User: The target is a DUF1203 domain-containing protein from Roseobacteraceae.

Target sequence: MSYRITGLSPAPFTSLFGLSDAALAAQGAERVIADAPNCYPDRITMRDAEVGESLLLLNYQHQPASSPYQSSHAIFVLEGAETTYCAIDEIPPVMSHRLLSLRGFNAVDKIEDGRVVPGAEADATIRDMLDNDKIRYIHAHNAGHGCYAGLIERG

Starting minibinder: PVKFRFSSADDEILREALQSQIQFYRDRGYPISWDPREWPDAVNSGNPELDILLEMLASFRERLREKA

A model of the two together, with the target as the first chain:
């Protein structure tokens, strides 16, 4: 079987791009300039920002379903990002060098299966999870900080 | 409640990741113990992300007990 990993659409965030720090704060967002490599994962393009790049830190509702698992978490998005990451049977480097918490959701948006796995080993775990027909999609989270990392579906 | 399964990763790497999440909630006023013996067996806090962390902690404690 094949799986697909997808980043976030830039569309919900484009109105924030280029705003002043005060205007961002008024909408609950914060501009952050990356000051170290591999520390600022962008959830749209699914890459770590390079030193000097601008990101927005904001609260994102990654699970909007009307269920006990409805939740949100702070994420980074690269300021000015235009293209959503999408790849088949491939773990982006932003995930592969981190420890992941994988949450497999069923058709009623409840967690059916949970796994904690190094991102470099996630390929086999994703395929094993998706062999269970009850799992409709997987949310990847960073296991160390808990933040949403991406959507994984059958490809 | 969902039980989390952990890869064959080193228990210290897993512990460090979970401790980072504990610290995040402690900084925000949720007094999660550093002592695994005090982690709850089942929780419904009203905060879904905290509940998922607590399920992961309970699962990790069980993994440690099975090795003891």

All the structures and binding outcomes here are predicted by computation rather than measured.

What happens on changing the binder's valine 2 to isoleucine?

Reply: The substitution is predicted to be harmless, with no clear gain. In its loop, Val2 rests against target Ile111 and Asp113. The slightly larger isoleucine keeps Ile111 and trades Asp113 for Tyr69, apparently an even exchange. The starting design remains the parent, the best so far, on which the next mutant is built.

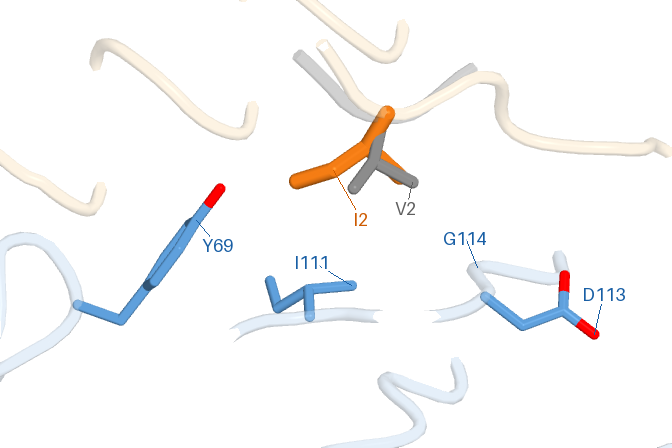
Valine 2 to isoleucine near target Tyr69, Ile111 and Asp113, with the old side chain gray, the new one orange and target residues blue. These views use one predicted model apiece and draw its polar contacts as dashes; the text counts only contacts that most of the models share.

User: What about isoleucine 52 to tryptophan?

Reply: This mutant is predicted to bind far worse. Ile52, in the binder's second helix, nestles against target Tyr69, Arg103 and Ile111. With tryptophan there, no reliable binding arrangement emerges. The big double ring may not fit a space that suits a compact, branched side chain, and Ile52 stays.

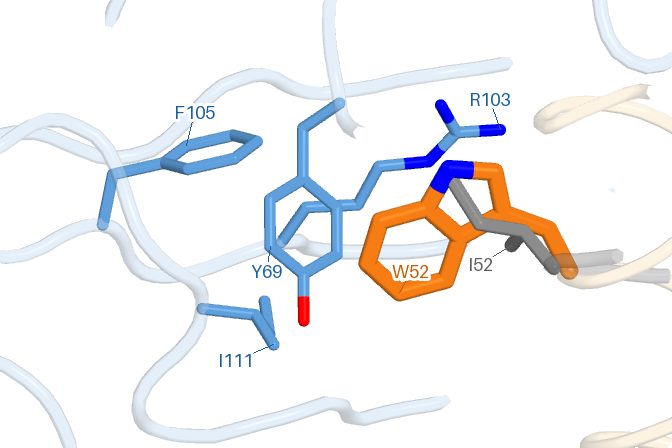
Isoleucine 52 to tryptophan, among target Tyr69, Arg103, Phe105 and Ile111.

User: And proline 48 to glycine, in the same helix?

Reply: That is predicted to stabilize the complex. Pro48 lies against target Pro68, Tyr69 and Ser71, whereas Gly48 makes a backbone-to-backbone hydrogen bond with target Gln70. Glycine has the amide hydrogen that proline lacks, and no side chain, which plausibly lets the two backbones meet.

Elsewhere, binder Gln21, Phe24 and Glu49 gain packing against target Gly146, His73 and His62 respectively, though Glu49 loses its hydrogen bond to target Ser71. This mutant becomes the parent.

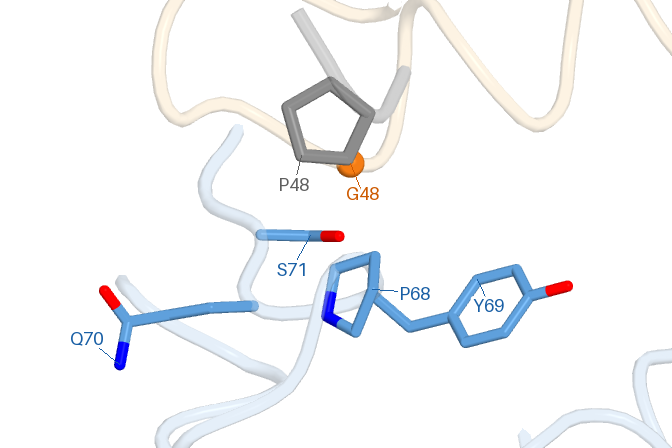
Proline 48 to glycine, beside target Pro68, Tyr69, Gln70 and Ser71.

User: How do lysine 3 to glutamine and serine 7 to valine fare together?

Reply: The pair is predicted to be helpful. Binder position 3, in a loop, only grazes target Gly114 either way. Position 7, in the binder's strand, keeps its backbone hydrogen bond to target Val116 and its packing on Val117. Valine favors strands and offers Val117 a nonpolar partner, but neither substitution is seen alone, so the credit cannot be divided.

Binder Leu14 also shifts from target Leu99 to Val116, binder Ser20 gains a hydrogen bond to the backbone of target Gly144, and binder Glu49 recovers its bond to target Ser71. Both substitutions join Gly48 in the new parent.

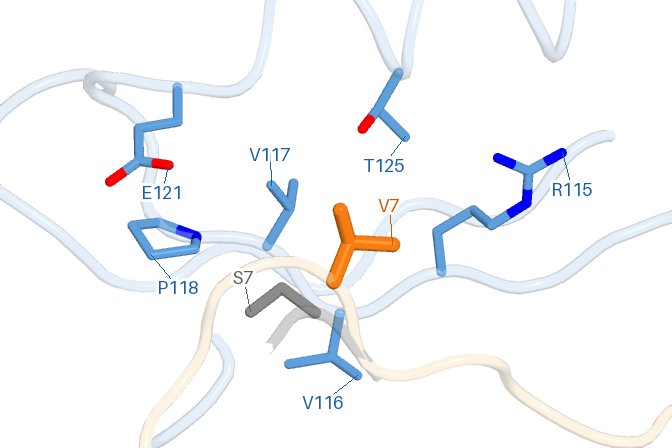
Serine 7 to valine, near target Val116, Val117 and Pro118.

User: What does glutamine 21 to glutamate do?

Reply: It is predicted to destabilize the complex severely. Gln21, in the binder's first helix, hydrogen-bonds to the backbone of target Ala143, and the mutant has no dependable docked position. Glutamate is nearly the same shape but is charged and lacks the amide's donor group, so it probably cannot satisfy a backbone carbonyl. The parent keeps Gln21.

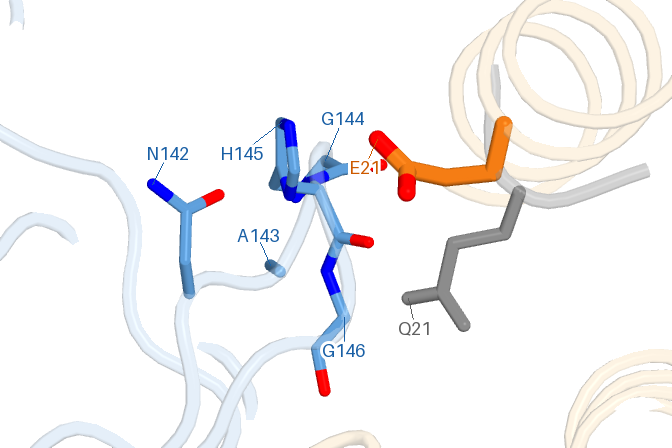
Glutamine 21 to glutamate, laid onto the parent's pose near target Ala143, Gly144 and His145.

User: How about asparagine 44 to alanine?

Reply: The mutant is predicted to bind much worse, and its placement becomes uncertain. Contacts do not explain this, since binder Asn44 has no consistent partner on the target. It may help shape its own loop, which leads into the second helix. The substitution is dropped.

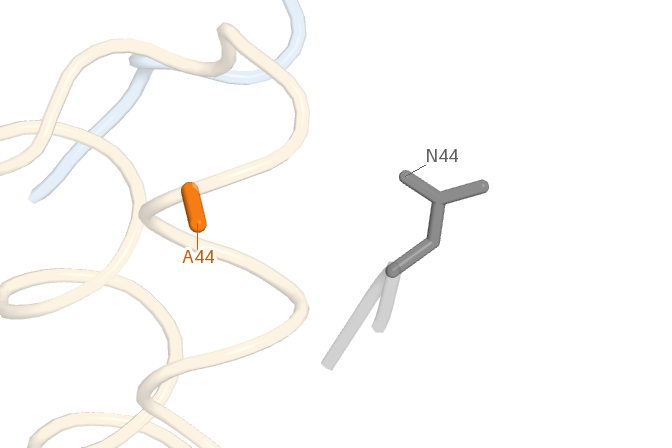
Asparagine 44 to alanine, laid onto the parent's pose, with no target residue close enough to draw.

User: Suppose we combine alanine 17 to leucine with glycine 48 to serine?

Reply: Together they are predicted to be very harmful. In the parent, Ala17 of the first helix sits against target Ala143, while Gly48 bonds to the backbone of target Gln70. The mutant finds no convincing way to dock. Both substitutions add bulk where the chains come close, so either or both could be responsible, and neither is kept.

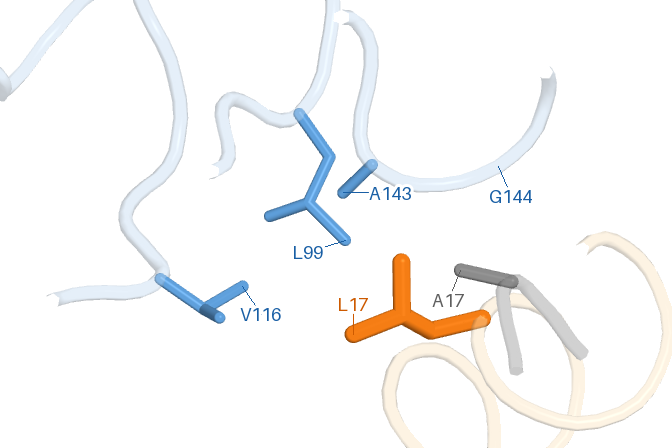
Alanine 17 to leucine, laid onto the parent's pose near target Leu99, Val116, Ala143 and Gly144.

User: What is the prediction for phenylalanine 6 to proline?

Reply: Far worse binding is predicted. Binder Phe6 packs against target Val116, between two binder residues, Arg5 and Val7, that pair with the target's backbone. With proline, the complex cannot be modelled with confidence. Proline removes the aromatic ring and probably distorts the strand too. Phe6 stays.

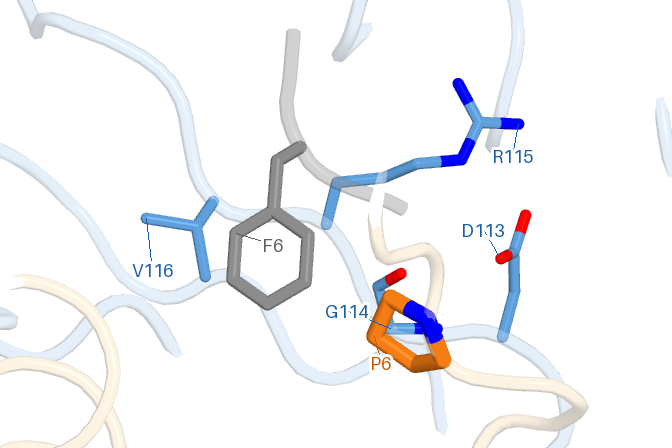
Phenylalanine 6 to proline, laid onto the parent's pose beside target Gly114, Arg115 and Val116.

User: And glutamate 49 to aspartate?

Reply: This is predicted to destabilize the complex greatly. From the binder's second helix, Glu49 touches and hydrogen-bonds to target His62 and Ser71, and forms a salt bridge with Arg103. Aspartate keeps the charge, yet gives no trustworthy pose. Being one carbon shorter, it likely cannot reach all these partners together. Glu49 is retained.

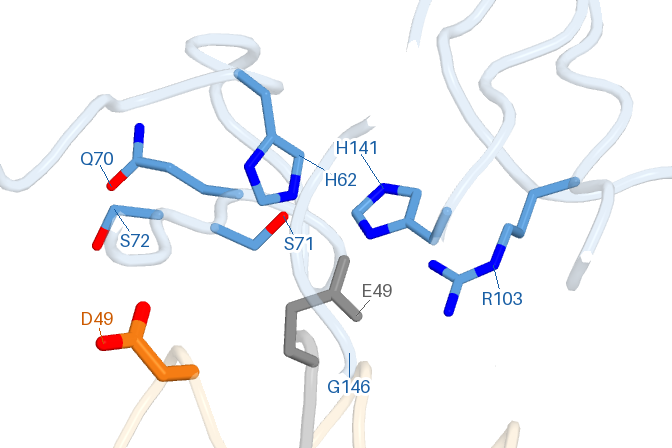
Glutamate 49 to aspartate, laid onto the parent's pose among target His62, Ser71 and Arg103.

User: What follows from asparagine 47 to tyrosine?

Reply: The substitution is predicted to be strongly harmful. Asn47, in the loop just before the binder's second helix, only brushes target Gln70, Ser71 and Ser72, yet the mutant has no settled position on the target. Such light contacts explain little; the asparagine may matter for the binder's own shape. The parent is unchanged.

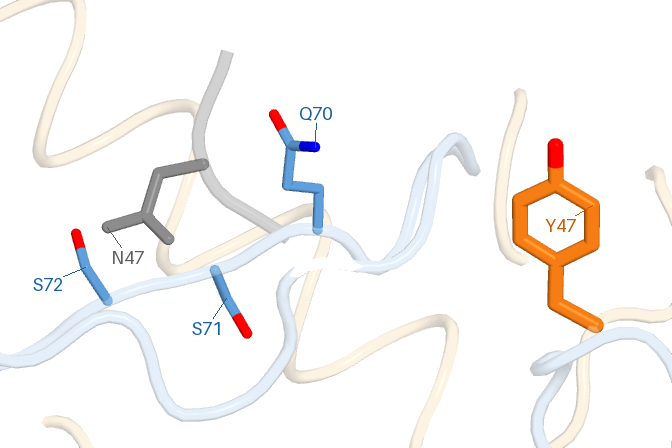
Asparagine 47 to tyrosine, laid onto the parent's pose near target Gln70, Ser71 and Ser72.

User: How does glycine 48 to leucine compare with the parent?

Reply: It is predicted to bind far worse, with no reliable docking to replace the one in which Gly48 bonds to target Gln70. Leucine has an amide hydrogen, so having that donor is apparently not enough. Its bulk probably keeps the helix away from the target loop. Gly48 stays.

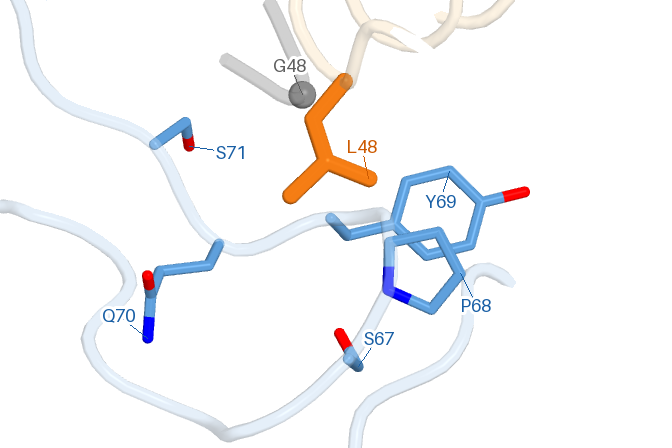
Glycine 48 to leucine, laid onto the parent's pose beside target Pro68, Tyr69, Gln70 and Ser71.

User: What about asparagine 47 to serine?

Reply: This too is predicted to destabilize the complex badly. Asn47's faint contact with target Gln70, Ser71 and Ser72 again gives way to an uncertain placement. Since both a small and a large replacement fare poorly, crowding alone is an unlikely explanation. Asparagine often caps the start of a helix, and its exact geometry may matter here, as serine can also cap. Asn47 is kept.

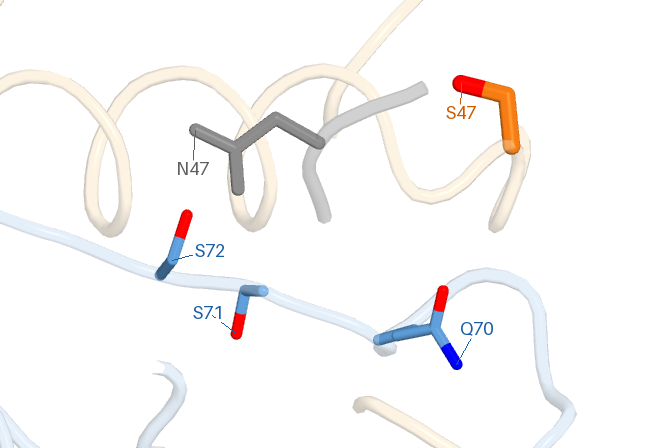
Asparagine 47 to serine, laid onto the parent's pose near target Gln70, Ser71 and Ser72.

User: What if valine 7 to serine is paired with glycine 48 to serine?

Reply: That combination is predicted to be very harmful. Binder Ser7 keeps the backbone bond to target Val116 but loses the packing on Val117. Binder Ser48 touches target Tyr69 and hydrogen-bonds to the backbone of Gln70, but the backbone-to-backbone bond is gone. Binder Phe4 and Leu14 pick up target Arg103 and Leu99 respectively.

Earlier parents carried Ser7, which casts some suspicion on Ser48, although its effect is not isolated. Neither substitution is carried forward.

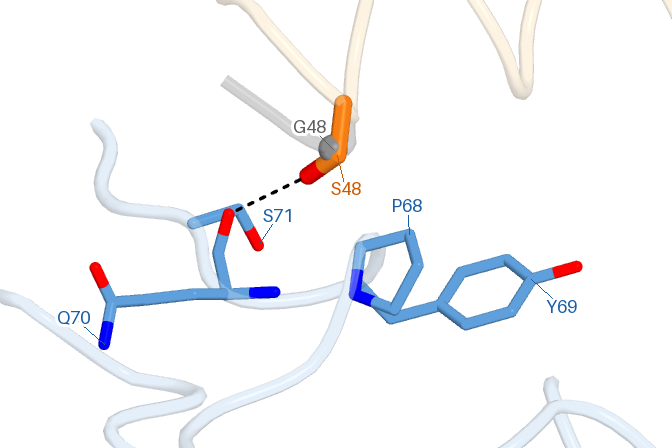
Glycine 48 to serine, beside target Pro68, Tyr69, Gln70 and Ser71.

User: And valine 7 to leucine with glutamate 49 to histidine?

Reply: This mutant is predicted to bind much worse. Binder Leu7 retains the backbone bond to target Val116 but leans on Arg115 and Thr125 instead of Val117, and binder Ser8 gains contact with target Pro118. Binder His49 packs on target His73 and Gly146 and hydrogen-bonds to Arg103 and the Gly146 backbone.

However, the salt bridge and the bonds to target His62 and Ser71 disappear. Losing that network is a plausible cause, though leucine may contribute. The parent stands.

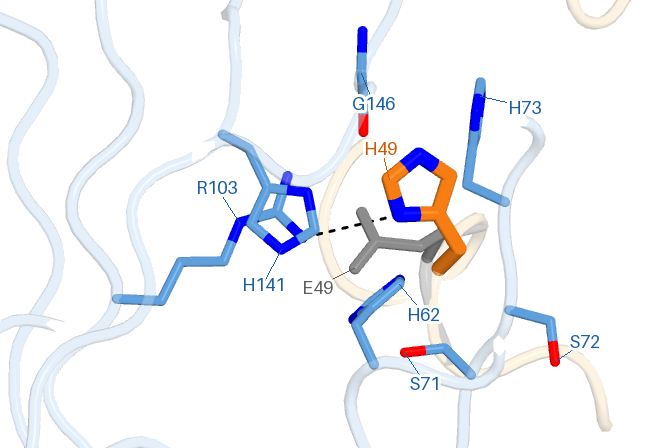
Glutamate 49 to histidine, among target His62, Ser71, His73, Arg103 and Gly146.

User: What does phenylalanine 6 to methionine do?

Reply: It is predicted to destabilize the complex substantially. Methionine still touches target Val116, and binder Phe4 and Val7 even gain contacts with target Arg103 and Arg115 respectively, so the contacts do not account for the decline. Taken with the proline mutant, this suggests that the flat, rigid ring matters, perhaps also to the binder's own core. Phe6 remains.

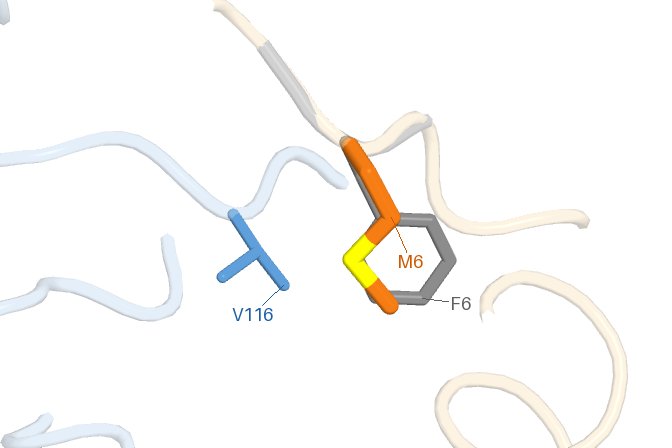
Phenylalanine 6 to methionine, against target Val116.

User: How about glutamate 55 to isoleucine?

Reply: The change is predicted to be roughly neutral. Glu55, in the binder's second helix, hydrogen-bonds to target Tyr69, which isoleucine hardly reaches. Binder Val2 also loses contact with target Asp113, and binder Phe24 with target His73. These interactions seem dispensable, but with no gain the parent keeps Glu55.

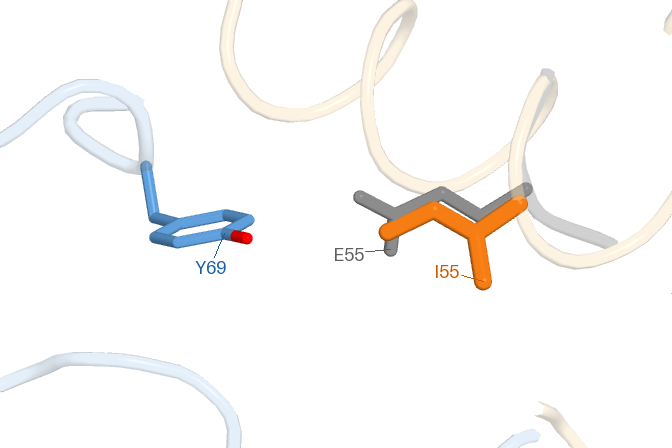
Glutamate 55 to isoleucine, beside target Tyr69.

User: What happens with phenylalanine 4 to leucine plus glutamate 49 to histidine?

Reply: The pair is predicted to be severely harmful. In the parent, Phe4 lies in a loop against target Gly114 and Arg115, and Glu49 engages target His62, Ser71 and Arg103. The mutant yields no credible docked structure. Both His49 mutants fare badly, which points toward the lost carboxylate, but each carries a second substitution, so the blame is uncertain. Neither change is kept.

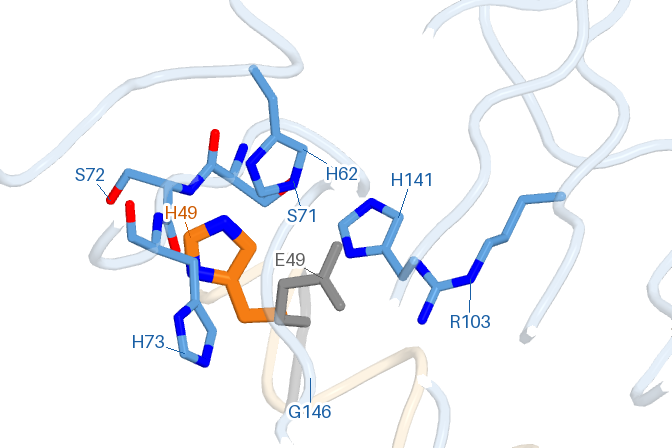
Glutamate 49 to histidine, laid onto the parent's pose near target His62, Ser71 and Arg103.

User: Which design comes out best, and what does this target want from a binder?

Reply: The best combines proline 48 to glycine, lysine 3 to glutamine and serine 7 to valine. It is predicted to bind better than the starting design, with a confidently modelled interface.

Final sequence: PVQFRFVSADDEILREALQSQIQFYRDRGYPISWDPREWPDAVNSGNGELDILLEMLASFRERLREKA

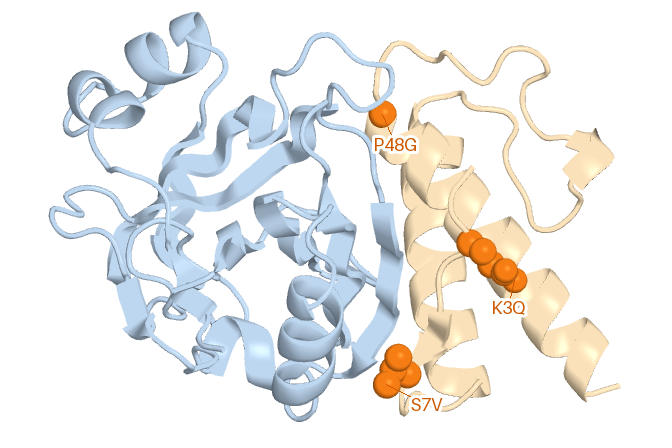
The whole final complex, with the target pale blue, the binder pale orange and the side chains that differ from the start as orange spheres.

The predictions favor a binder strand that pairs with the backbone of target Gly114 and Val116. Along it, binder Arg5 forms a salt bridge with target Asp113, position 6 prefers phenylalanine to methionine or proline, and a valine at 7 rests on target Val117, though its benefit is seen only alongside Gln3.

In the binder's first helix, they favor a neutral amide at 21 for the backbone of target Ala143, and give no support to enlarging Ala17. In the second, they favor glycine at 48 against target Gln70, a full-length glutamate at 49 for target His62, Ser71 and Arg103, and a compact hydrophobic residue at 52 against target Tyr69, Arg103 and Ile111.

Binder positions 2 and 55 each tolerate isoleucine. The predictions argue against bulk at 48 or 52, a negative charge at 21, a shorter acid at 49, and replacing Asn44 or Asn47, which appear to matter despite having little or no contact with the target.